Target, a YafQ family toxin of a type II toxin-antitoxin system from Actinomycetota: MLRVAYTAKFQRDVKRLKKKHYDLGPLEALIDLVAQNTPEALEELRRRHNMHDLKGEWSGSRECHVANAGDWLVIWRDEDTFVIFQRTGSHDDLFR

Starting binder, an antibody Fv: VH: EVQLVESGGGLVQPGGSLRLSCAASGYTFSTYYLHWVRQAPGKGLEWIGGIQPLTGTTIFSPKFKGRFTISADTSKNTAYLQMNSLRAEDTAVYYCARSGLFWEFVYWGQGTLVTVSS VL: DIQMTQSPSSLSASVGDRVTITCRASSSYEYFFVHWYQQKPGKAPKLLIYSTYILQSGVPSRFSGSRSGTDFTLTISSLQPEDFATYYCQQYFYTSTFGQGTKVEIK

A model of the two together, with the target as the first chain:
Amino acid sequence: MLRVAYTAKFQRDVKRLKKKHYDLGPLEALIDLVAQNTPEALEELRRRHNMHDLKGEWSGSRECHVANAGDWLVIWRDEDTFVIFQRTGSHDDLFR
Amino acid sequence: EVQLVESGGGLVQPGGSLRLSCAASGYTFSTYYLHWVRQAPGKGLEWIGGIQPLTGTTIFSPKFKGRFTISADTSKNTAYLQMNSLRAEDTAVYYCARSGLFWEFVYWGQGTLVTVSS
Amino acid sequence: DIQMTQSPSSLSASVGDRVTITCRASSSYEYFFVHWYQQKPGKAPKLLIYSTYILQSGVPSRFSGSRSGTDFTLTISSLQPEDFATYYCQQYFYTSTFGQGTKVEIK
């Protein structure tokens, strides 16, 4: 299980979601799934959360959906022994 | 309202075992980490470990791995701390706490006292 | 694992004083953050500041948190009689560790 780190911007994103009264339980479960870093967890992320690699300015980062409903994304970067969570929020929040 | 209630504390002899319970209500028990934190009389806080009840994943402070185990029963909204081979230095108030995403402990129980003495 | 060294162990101050409490992490890491708690005798701890900077709901604005390198600081801008308590920092980087505490006594 990988160690997890959060950027300051991710923490501000989460503060915004809390102000909007989001239930953060699904996000917490997703973060735990990413941190497992097993073939089974990665397959679940691909199949149920639409995980894929980002390109351009986000090259080296990955994205997935937190839940089946709504426009709720998470972006992270894999390091050797860490996962660094970079952003969360709607597509517009993250990409304009 | 989120509530956490510890129970199962008491007097136990050195070498003995004890199981503490943390009954949770007012939130979706299965999706949030629940933690055990202890405090010896007159001393500081000491994190023992946490559990994600949905997956059963446990994370322990290296100090406590081996003698203590954490489990959860999602049908009862209850987490447990099993303590074995107890020593005098395990005398403490034991709290359960529910964390937010960044492991900030917003909600705490009232604590239950464990006394390990001959 | 990361250790948190908290200083001072205790202090005495007067109502109205500016009080600072520091936790030093044993290792540097850019994305490292801490939480701050207040605890009064016989009570469970109460969260004051989370993620180094963010004031918990219902906590007075005289409390603030800051960071310089590996040093994390809790500041009380104007000490009040109800601020007599013990304060703890907590790190969270996969596992968790508390500082040993700082007891604040009112002169």
């Amino acid at each position: 299980m990988l160690r997890v780190a959060y950027t300051a911007k991710f923490q501000r994103d989460v503060k915004r979601l809390k102000k909007k009264h989001y239930d953060l339980g699904p996000l917490e479960a997703l973060i735990d799934l990413v941190a497992q870093n097993t073939p089974e967890a990665l397959e679940e992320l691909r199949r149920r959360h639409n995980m894929h690699d980002l390109k351009g300015e986000w090259s080296g980062s990955r994205e997935c959906h937190v839940a089946n409903a709504g426009d709720w994304l998470v972006i992270w970067r894999d390091e050797d022994t860490f996962v660094i969570f970079q952003r969360t929020g709607s597509h517009d929040d993250l990409f304009r | 309202e989120v509530q956490l209630v510890e129970s199962g504390g008491g007097l136990v002899q050195p070498g003995g075992s004890l199981r503490l319970s943390c009954a949770a209500s007012g939130y979706t028990f299965s999706t949030y980490y629940l933690h055990w934190v202890r405090q010896a009389p007159g001393k500081g806080l000491e994190w023992i470990g946490g559990i994600q009840p949905l997956t059963g994943t446990t994370i322990f402070s290296p100090k406590f791995k081996g003698r203590f185990t954490i489990s959860a029963d999602t049908s009862k909204n209850t987490a447990y701390l099993q303590m074995n081979s107890l020593r005098a230095e395990d005398t403490a108030v034991y709290y359960c706490a529910r964390s937010g995403l960044f492991w900030e402990f917003v909600y705490w129980g009232q604590g239950t006292l464990v006394t390990v003495s001959s | 694992d990361i250790q948190m060294t908290q200083s001072p162990s205790s202090l005495s101050a007067s109502v109205g004083d500016r009080v600072t409490i520091t936790c030093r992490a044993s290792s540097s890491y850019e994305y490292f953050f801490v939480h701050w708690y207040q605890q009064k005798p016989g009570k469970a701890p109460k969260l004051l500041i989370y993620s180094t900077y963010i004031l918990q709901s219902g906590v007075p604005s005289r409390f603030s948190g800051s960071r310089s390198g590996t040093d994390f600081t809790l500041t009380i801008s104007s000490l009040q009689p109800e601020d007599f308590a013990t304060y703890y920092c907590q790190q969270y980087f996969y596992t968790s560790t508390f500082g040993q505490g700082t007891k604040v006594e009112i002169k």

The site lies mostly near the target's N terminus. It takes in the strand from Arg3 to Thr7, nearby Phe82 and Ile84, and two helical stretches, one bearing Gln11, Val14 and Lys18 and the other Leu27, Glu28, Ile31 and Asp32. Binder residues are marked HC (heavy chain) or LC (light chain) and numbered sequentially along each chain, and unmarked residues belong to the target. All structures and effects on binding are computed estimates, untested by experiment.

## Step 1: LC Tyr94

For LC tyrosine 94 to phenylalanine, the model expects binding to hold. The tyrosine in CDR-L3 lies against Arg3, as does the phenylalanine, which also reaches Met1 and Leu2. The hydroxyl appears dispensable, but removing it brings no clear gain, so the starting sequence remains the working design.

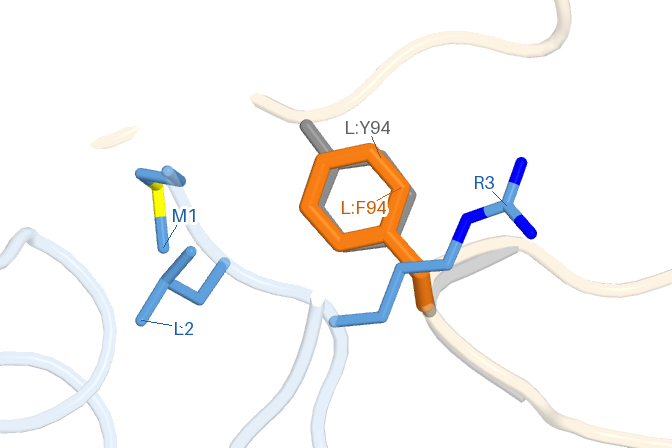
LC tyrosine 94 to phenylalanine beside Met1, Leu2 and Arg3, with the old side chain gray, the new one orange and the target's residues blue. The close-ups each come from a single predicted structure, whose polar contacts are dashed; the text follows the consensus of the predictions, so the two can differ.

## Step 2: HC Thr31, HC Ser99 and LC Phe93

The changes are HC threonine 31 to glutamine, HC serine 99 to isoleucine and LC phenylalanine 93 to glycine. The predicted hold on the target is neither tighter nor looser.

HC residue 31 leaves Gly25 and only grazes Glu28, while HC residue 99 loses its faint contact with Glu28. LC Gly93 gives up Arg3, Val4 and Phe82, and a hydrogen bond from HC Tyr32 to Asp23 disappears. These contacts may count for little, although the changes could mask one another. None is kept.

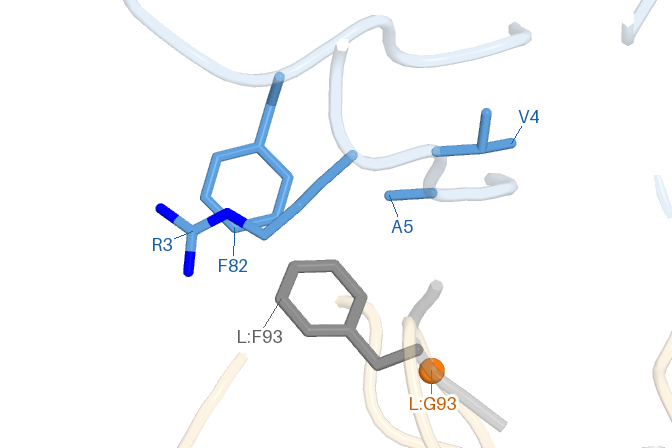
LC phenylalanine 93 to glycine, with Arg3, Val4, Ala5 and Phe82.

## Step 3: HC Leu101, LC Tyr31 and LC Ser51

With HC leucine 101 to methionine, LC tyrosine 31 to alanine and LC serine 51 to threonine, we'd expect binding to be far weaker than the working design's.

The variant cannot be placed reliably on the target. In the working design, HC Leu101 sits among Phe10, Val14, Leu27, Glu28 and Ile31, LC Tyr31 covers Ala5, Thr7 and Ile84, and LC Ser51 hydrogen-bonds to Gln11. This step alone cannot apportion the loss, and all three changes are dropped.

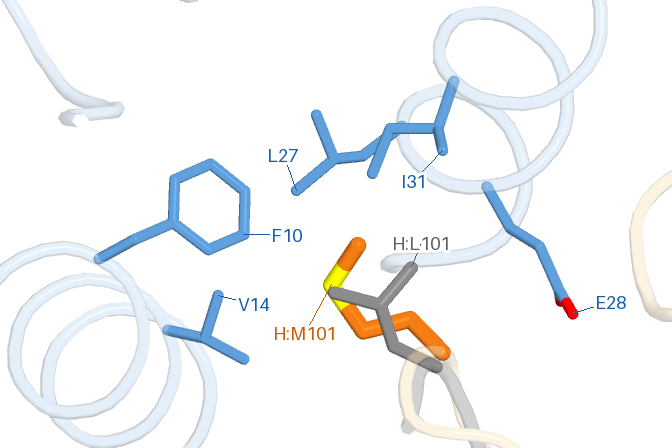
HC leucine 101 to methionine, with Phe10, Val14, Leu27, Glu28 and Ile31.

## Step 4: LC Phe93

If LC phenylalanine 93 changes to tyrosine, the working design is predicted to be matched as a binder. The more polar ring keeps Arg3 but leaves Val4 and Phe82. Elsewhere, LC Ser51 loses its hydrogen bond to Gln11 and HC Gln52 meets Asp32. As in step 2, the phenylalanine seems replaceable, but the change is not adopted.

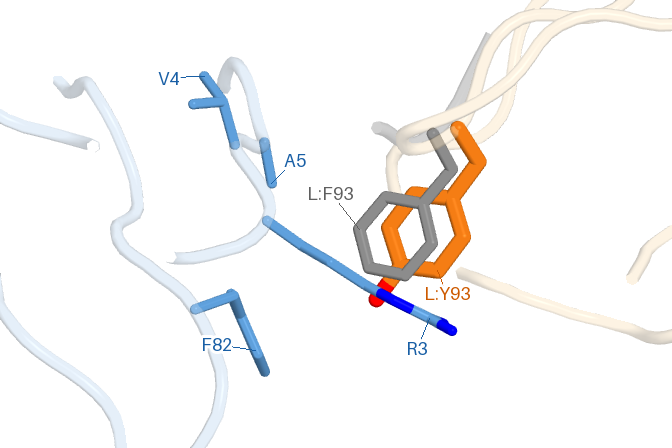
LC phenylalanine 93 to tyrosine, with Arg3, Val4, Ala5 and Phe82.

## Step 5: LC Tyr31

For LC tyrosine 31 to threonine, the model expects binding to fall. The CDR-L1 tyrosine spans Ala5, Thr7 and Ile84, whereas threonine touches Tyr6 and Thr7. A short side chain probably cannot cover this flat stretch of sheet out to Ile84. The tyrosine stays.

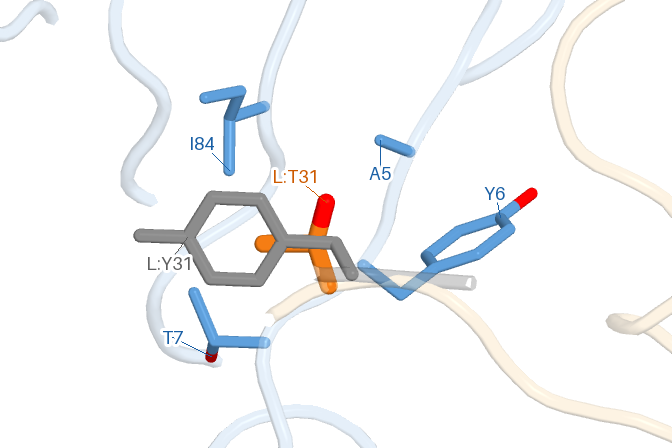
LC tyrosine 31 to threonine, with Ala5, Tyr6, Thr7 and Ile84.

## Step 6: HC Leu101

The change is HC leucine 101 to tyrosine, and the predicted hold on the target is far looser. No dependable binding arrangement emerges. Leucine reaches from CDR-H3 into a largely hydrophobic pocket between the helices, where a long, rigid ring with a polar tip probably does not fit. Leucine is retained.

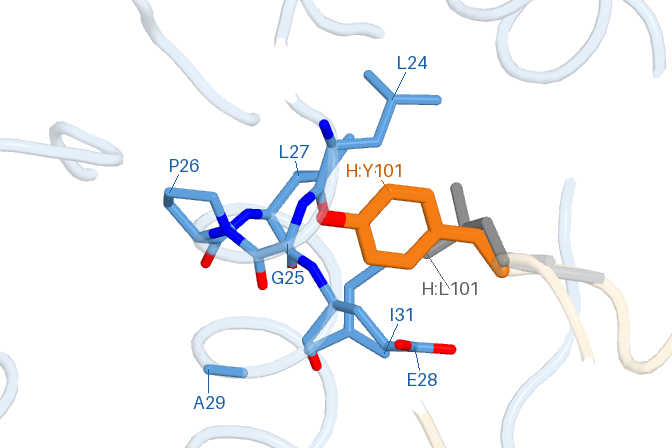
HC leucine 101 to tyrosine, overlaid on the working design's pose, near Leu24, Leu27, Glu28 and Ile31.

## Step 7: HC Tyr32

For the HC tyrosine 32 to lysine variant, we'd expect binding to be stronger than the working design's. The CDR-H1 tyrosine hydrogen-bonds to Asp23 and rests against Gly25. Lysine gives up Gly25 and forms a salt bridge with Asp23. With Glu28 also nearby, this edge of the site is acidic, which plausibly favors a flexible, positively charged side chain. HC Lys32 enters the working design.

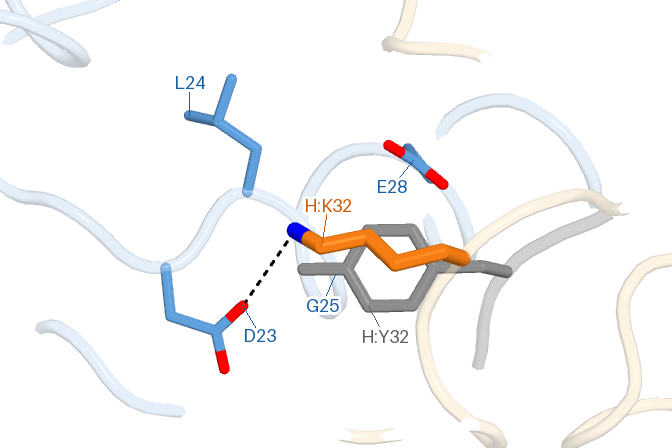
HC tyrosine 32 to lysine, with Asp23, Leu24, Gly25 and Glu28.

## Step 8: LC Ser51

If LC serine 51 changes to alanine, the working design is predicted to remain the better binder. Alanine in CDR-L2 still touches Gln11 but has no hydroxyl to bond with it, and the hydrogen bond from LC Tyr92 to Gln11 vanishes too. The serine's bond lapses without evident cost in step 4, so the harm may lie in depriving the Gln11 amide of both partners. Serine stays.

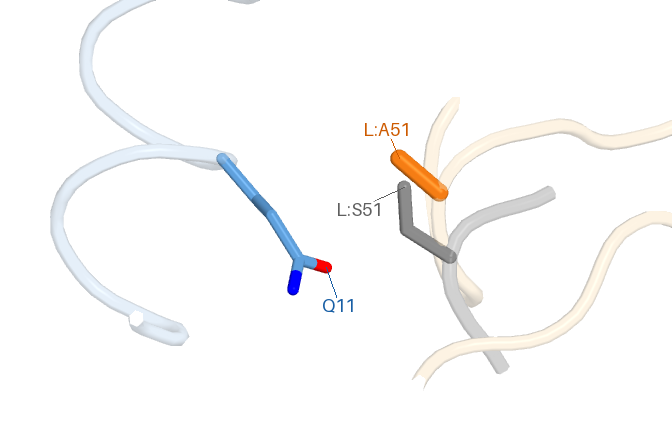
LC serine 51 to alanine, with Gln11.

## Step 9: HC Phe102

For HC phenylalanine 102 to leucine, the model expects binding to rise. The CDR-H3 phenylalanine contacts Tyr6, Phe10, Gln11 and Val14, while leucine keeps only Tyr6 and Gln11. Next door, HC Leu101 gains Tyr6 and loses Val14. The contacts do not readily explain the gain, though a smaller side chain may let the loop settle more comfortably. HC Leu102 joins HC Lys32 in the working design.

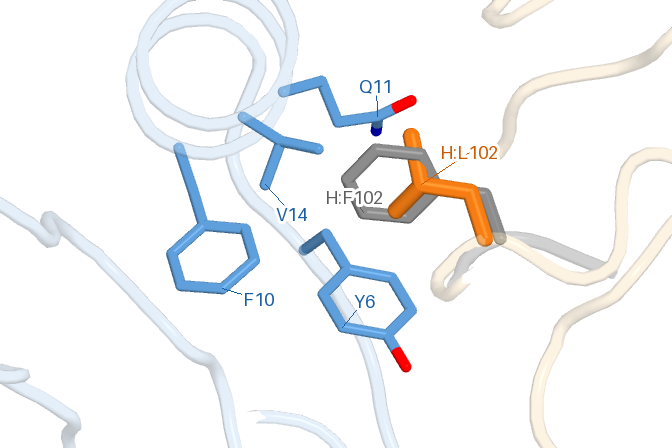
HC phenylalanine 102 to leucine, with Tyr6, Phe10, Gln11 and Val14.

## Step 10: LC Tyr94

The change is LC tyrosine 94 to phenylalanine, now in the updated working design. The predicted hold is neither tighter nor looser. Both rings lie against Leu2 and Arg3, so the hydroxyl again appears to contribute little. The change is not kept.

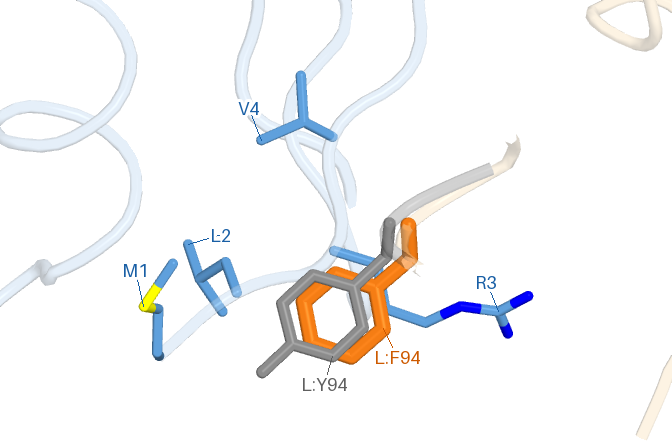
LC tyrosine 94 to phenylalanine, with Met1, Leu2, Arg3 and Val4.

## Step 11: HC Tyr33

For the HC tyrosine 33 to tryptophan variant, we'd expect binding to be on par with the working design's. Tyrosine touches and hydrogen-bonds to Asp32. Tryptophan preserves the bond and reaches Met1, while HC Lys32 trades its Asp23 salt bridge for contact with Glu28. Either aromatic hydrogen-bond donor seems to serve here, and tyrosine remains.

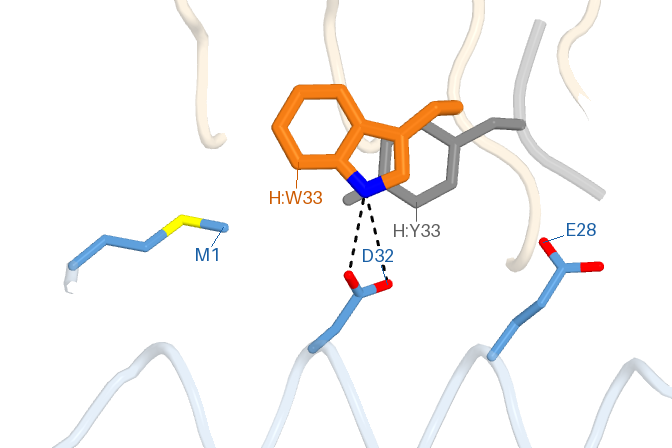
HC tyrosine 33 to tryptophan, with Met1, Glu28 and Asp32.

## Step 12: HC Glu104

If HC glutamate 104 changes to glutamine, the working design is predicted to be by far the better binder. The CDR-H3 glutamate forms a salt bridge with Lys18, whereas glutamine makes no lasting contact with the target. The two side chains are nearly the same size, which points to the negative charge as the essential feature. Glutamate stays.

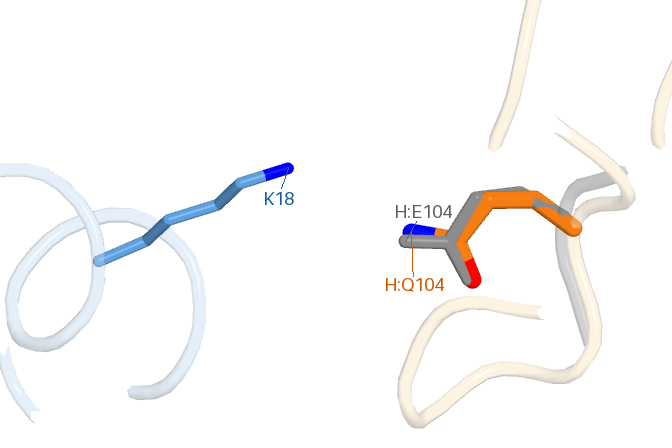
HC glutamate 104 to glutamine, with Lys18.

## Step 13: LC Tyr92

For LC tyrosine 92 to tryptophan, the model expects binding to fall sharply. The CDR-L3 tyrosine hydrogen-bonds to Gln11, while tryptophan lies against Ala5 and Tyr6 and makes no such bond. The new surface contact does not appear to make up for the lost polar partner, and the larger ring may also crowd the interface. Tyrosine is retained.

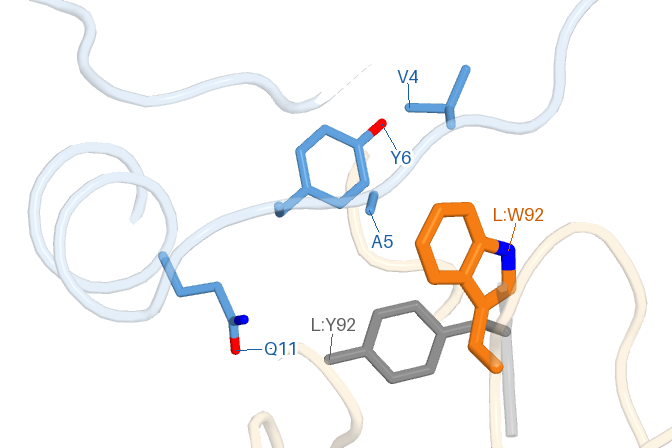
LC tyrosine 92 to tryptophan, with Val4, Ala5, Tyr6 and Gln11.

## Step 14: HC Leu101

The change is HC leucine 101 to methionine, this time alone, and the predicted hold is far looser. Methionine keeps Tyr6, Phe10, Leu27, Glu28 and Ile31, loses Leu24 and adds a backbone hydrogen bond to Tyr6. The salt bridge from HC Lys32 to Asp23 also goes, as it does harmlessly in step 11.

These contacts hardly account for so large a drop. The pocket may prefer a compact, branched side chain to a flexible, unbranched one. The change is dropped.

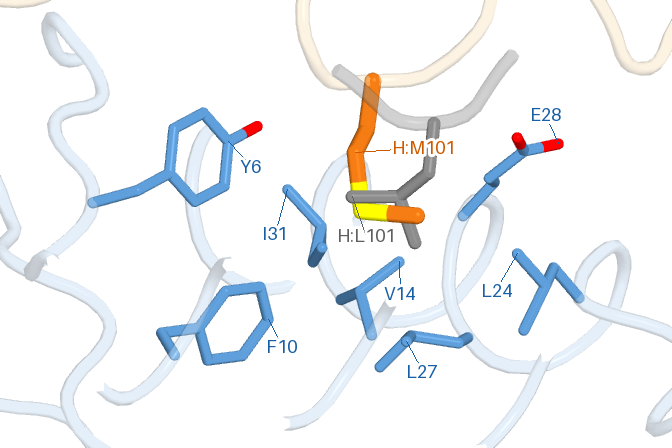
HC leucine 101 to methionine, with Tyr6, Phe10, Leu24, Leu27, Glu28 and Ile31.

## Step 15: HC Thr57, HC Leu102 and LC Tyr31

With HC threonine 57 to aspartate, HC leucine 102 to methionine and LC tyrosine 31 to leucine, we'd expect binding to be far weaker than the working design's.

The model finds no trustworthy placement for this variant. Before the changes, HC Thr57 touches Met1, HC Leu102 touches Tyr6 and Gln11, and LC Tyr31 covers Thr7 and Ile84 while hydrogen-bonding to Arg77. Step 5 makes the loss of the tyrosine a plausible contributor, but the effects cannot be separated. None of the changes is kept.

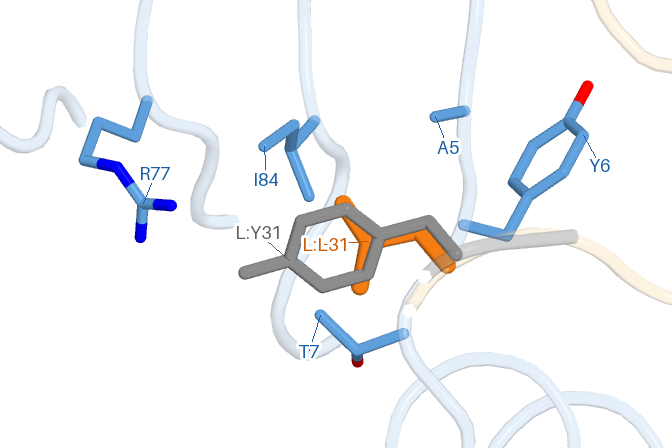
LC tyrosine 31 to leucine, overlaid on the working design's pose, with Ala5, Thr7, Arg77 and Ile84.

## Step 16: HC Leu101

If HC leucine 101 changes to glutamine, the working design is predicted to remain much the better binder. The variant's position on the target is uncertain. Glutamine would bring a polar amide among Phe10, Leu24, Leu27 and Ile31, where it would probably shed water without finding good hydrogen-bond partners. Leucine stays.

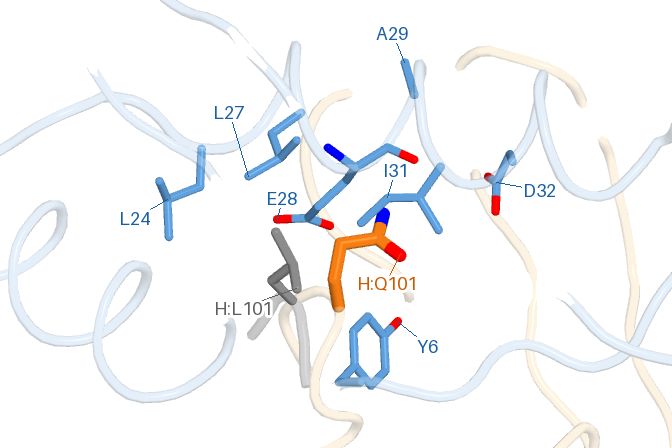
HC leucine 101 to glutamine, overlaid on the working design's pose, near Tyr6, Leu24, Leu27 and Ile31.

## Step 17: HC Tyr33

For HC tyrosine 33 to proline, the model expects binding to fall steeply. Proline loses both the hydrogen bond and the close contact with Asp32. HC Lys32 also parts from Asp23, and LC Phe93 from Arg3 and Val4. Unlike tyrosine or tryptophan, proline offers no donor, and its constrained backbone may distort CDR-H1. The change is not adopted.

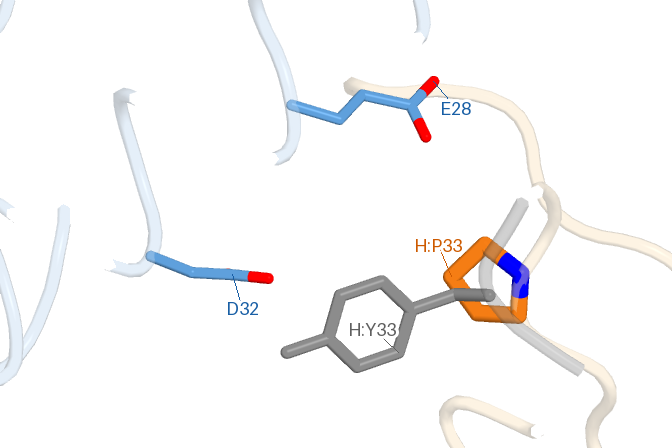
HC tyrosine 33 to proline, with Glu28 and Asp32.

## Step 18: HC Leu101, LC Phe93 and LC Tyr94

The changes are HC leucine 101 to isoleucine, LC phenylalanine 93 to leucine and LC tyrosine 94 to phenylalanine. The predicted hold on the target is tighter.

HC Ile101 keeps Leu27, Glu28 and Ile31, exchanges Phe10 and Leu24 for Val14, and meets Tyr6 through a backbone hydrogen bond. LC Leu93 retains only Ala5, while LC Phe94 leaves Leu2 and takes over the patch of Arg3, Val4, Ala5 and Phe82 that LC Phe93 covered. The LC 94 change is neutral alone, so the smaller neighbor may be making room for its ring. The gain cannot be assigned to any one change, and all three are carried forward.

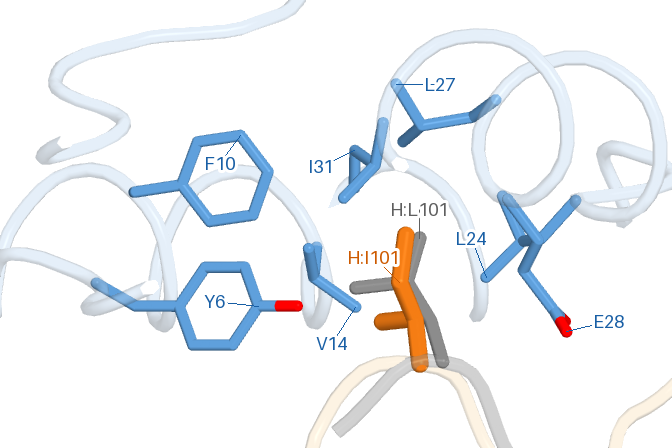
HC leucine 101 to isoleucine, with Tyr6, Phe10, Val14, Leu24, Leu27, Glu28 and Ile31.

## The resulting design

The best design overall carries HC Lys32, HC Ile101, HC Leu102, LC Leu93 and LC Phe94. It is predicted to bind far better than the starting antibody, and its interface is modeled with confidence. HC Lys32 now forms its salt bridge with Glu28.

Final sequence: VH: EVQLVESGGGLVQPGGSLRLSCAASGYTFSTKYLHWVRQAPGKGLEWIGGIQPLTGTTIFSPKFKGRFTISADTSKNTAYLQMNSLRAEDTAVYYCARSGILWEFVYWGQGTLVTVSS VL: DIQMTQSPSSLSASVGDRVTITCRASSSYEYFFVHWYQQKPGKAPKLLIYSTYILQSGVPSRFSGSRSGTDFTLTISSLQPEDFATYYCQQYLFTSTFGQGTKVEIK

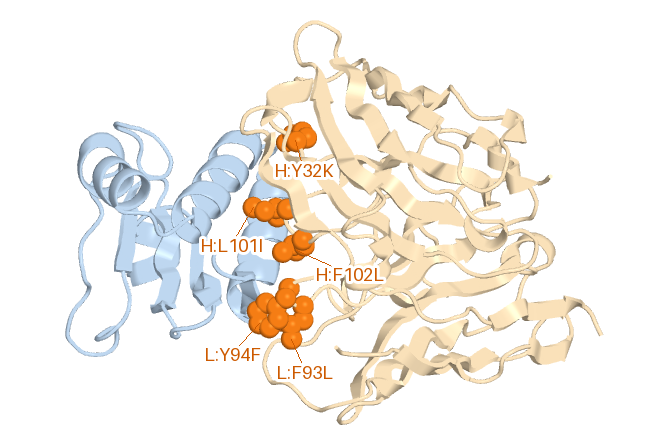
The whole final complex, with the target pale blue, the binder pale orange and the side chains that differ from the start as orange spheres.

## What the target wants

The predictions favor a branched aliphatic side chain, leucine or isoleucine, at HC 101, in the pocket lined by Val14, Leu27 and Ile31. Beside it, at HC 102, they prefer leucine to phenylalanine. Around this core they favor complementary charges, with HC Glu104 facing Lys18 and HC Lys32 facing Asp23 or Glu28. They also favor hydrogen-bond partners: tyrosine or tryptophan at HC 33 for Asp32, and the hydroxyls of LC Ser51 and LC Tyr92 for Gln11. On the sheet, LC Tyr31 is preferred for its reach to Ile84, while LC 93 and LC 94 are more forgiving, with leucine and phenylalanine in the best combination.

The predictions argue against methionine, tyrosine or glutamine at HC 101, a neutral amide at HC 104 and proline at HC 33. They also disfavor shortening LC Tyr31, removing the hydroxyl of LC Ser51 and enlarging LC Tyr92 to tryptophan.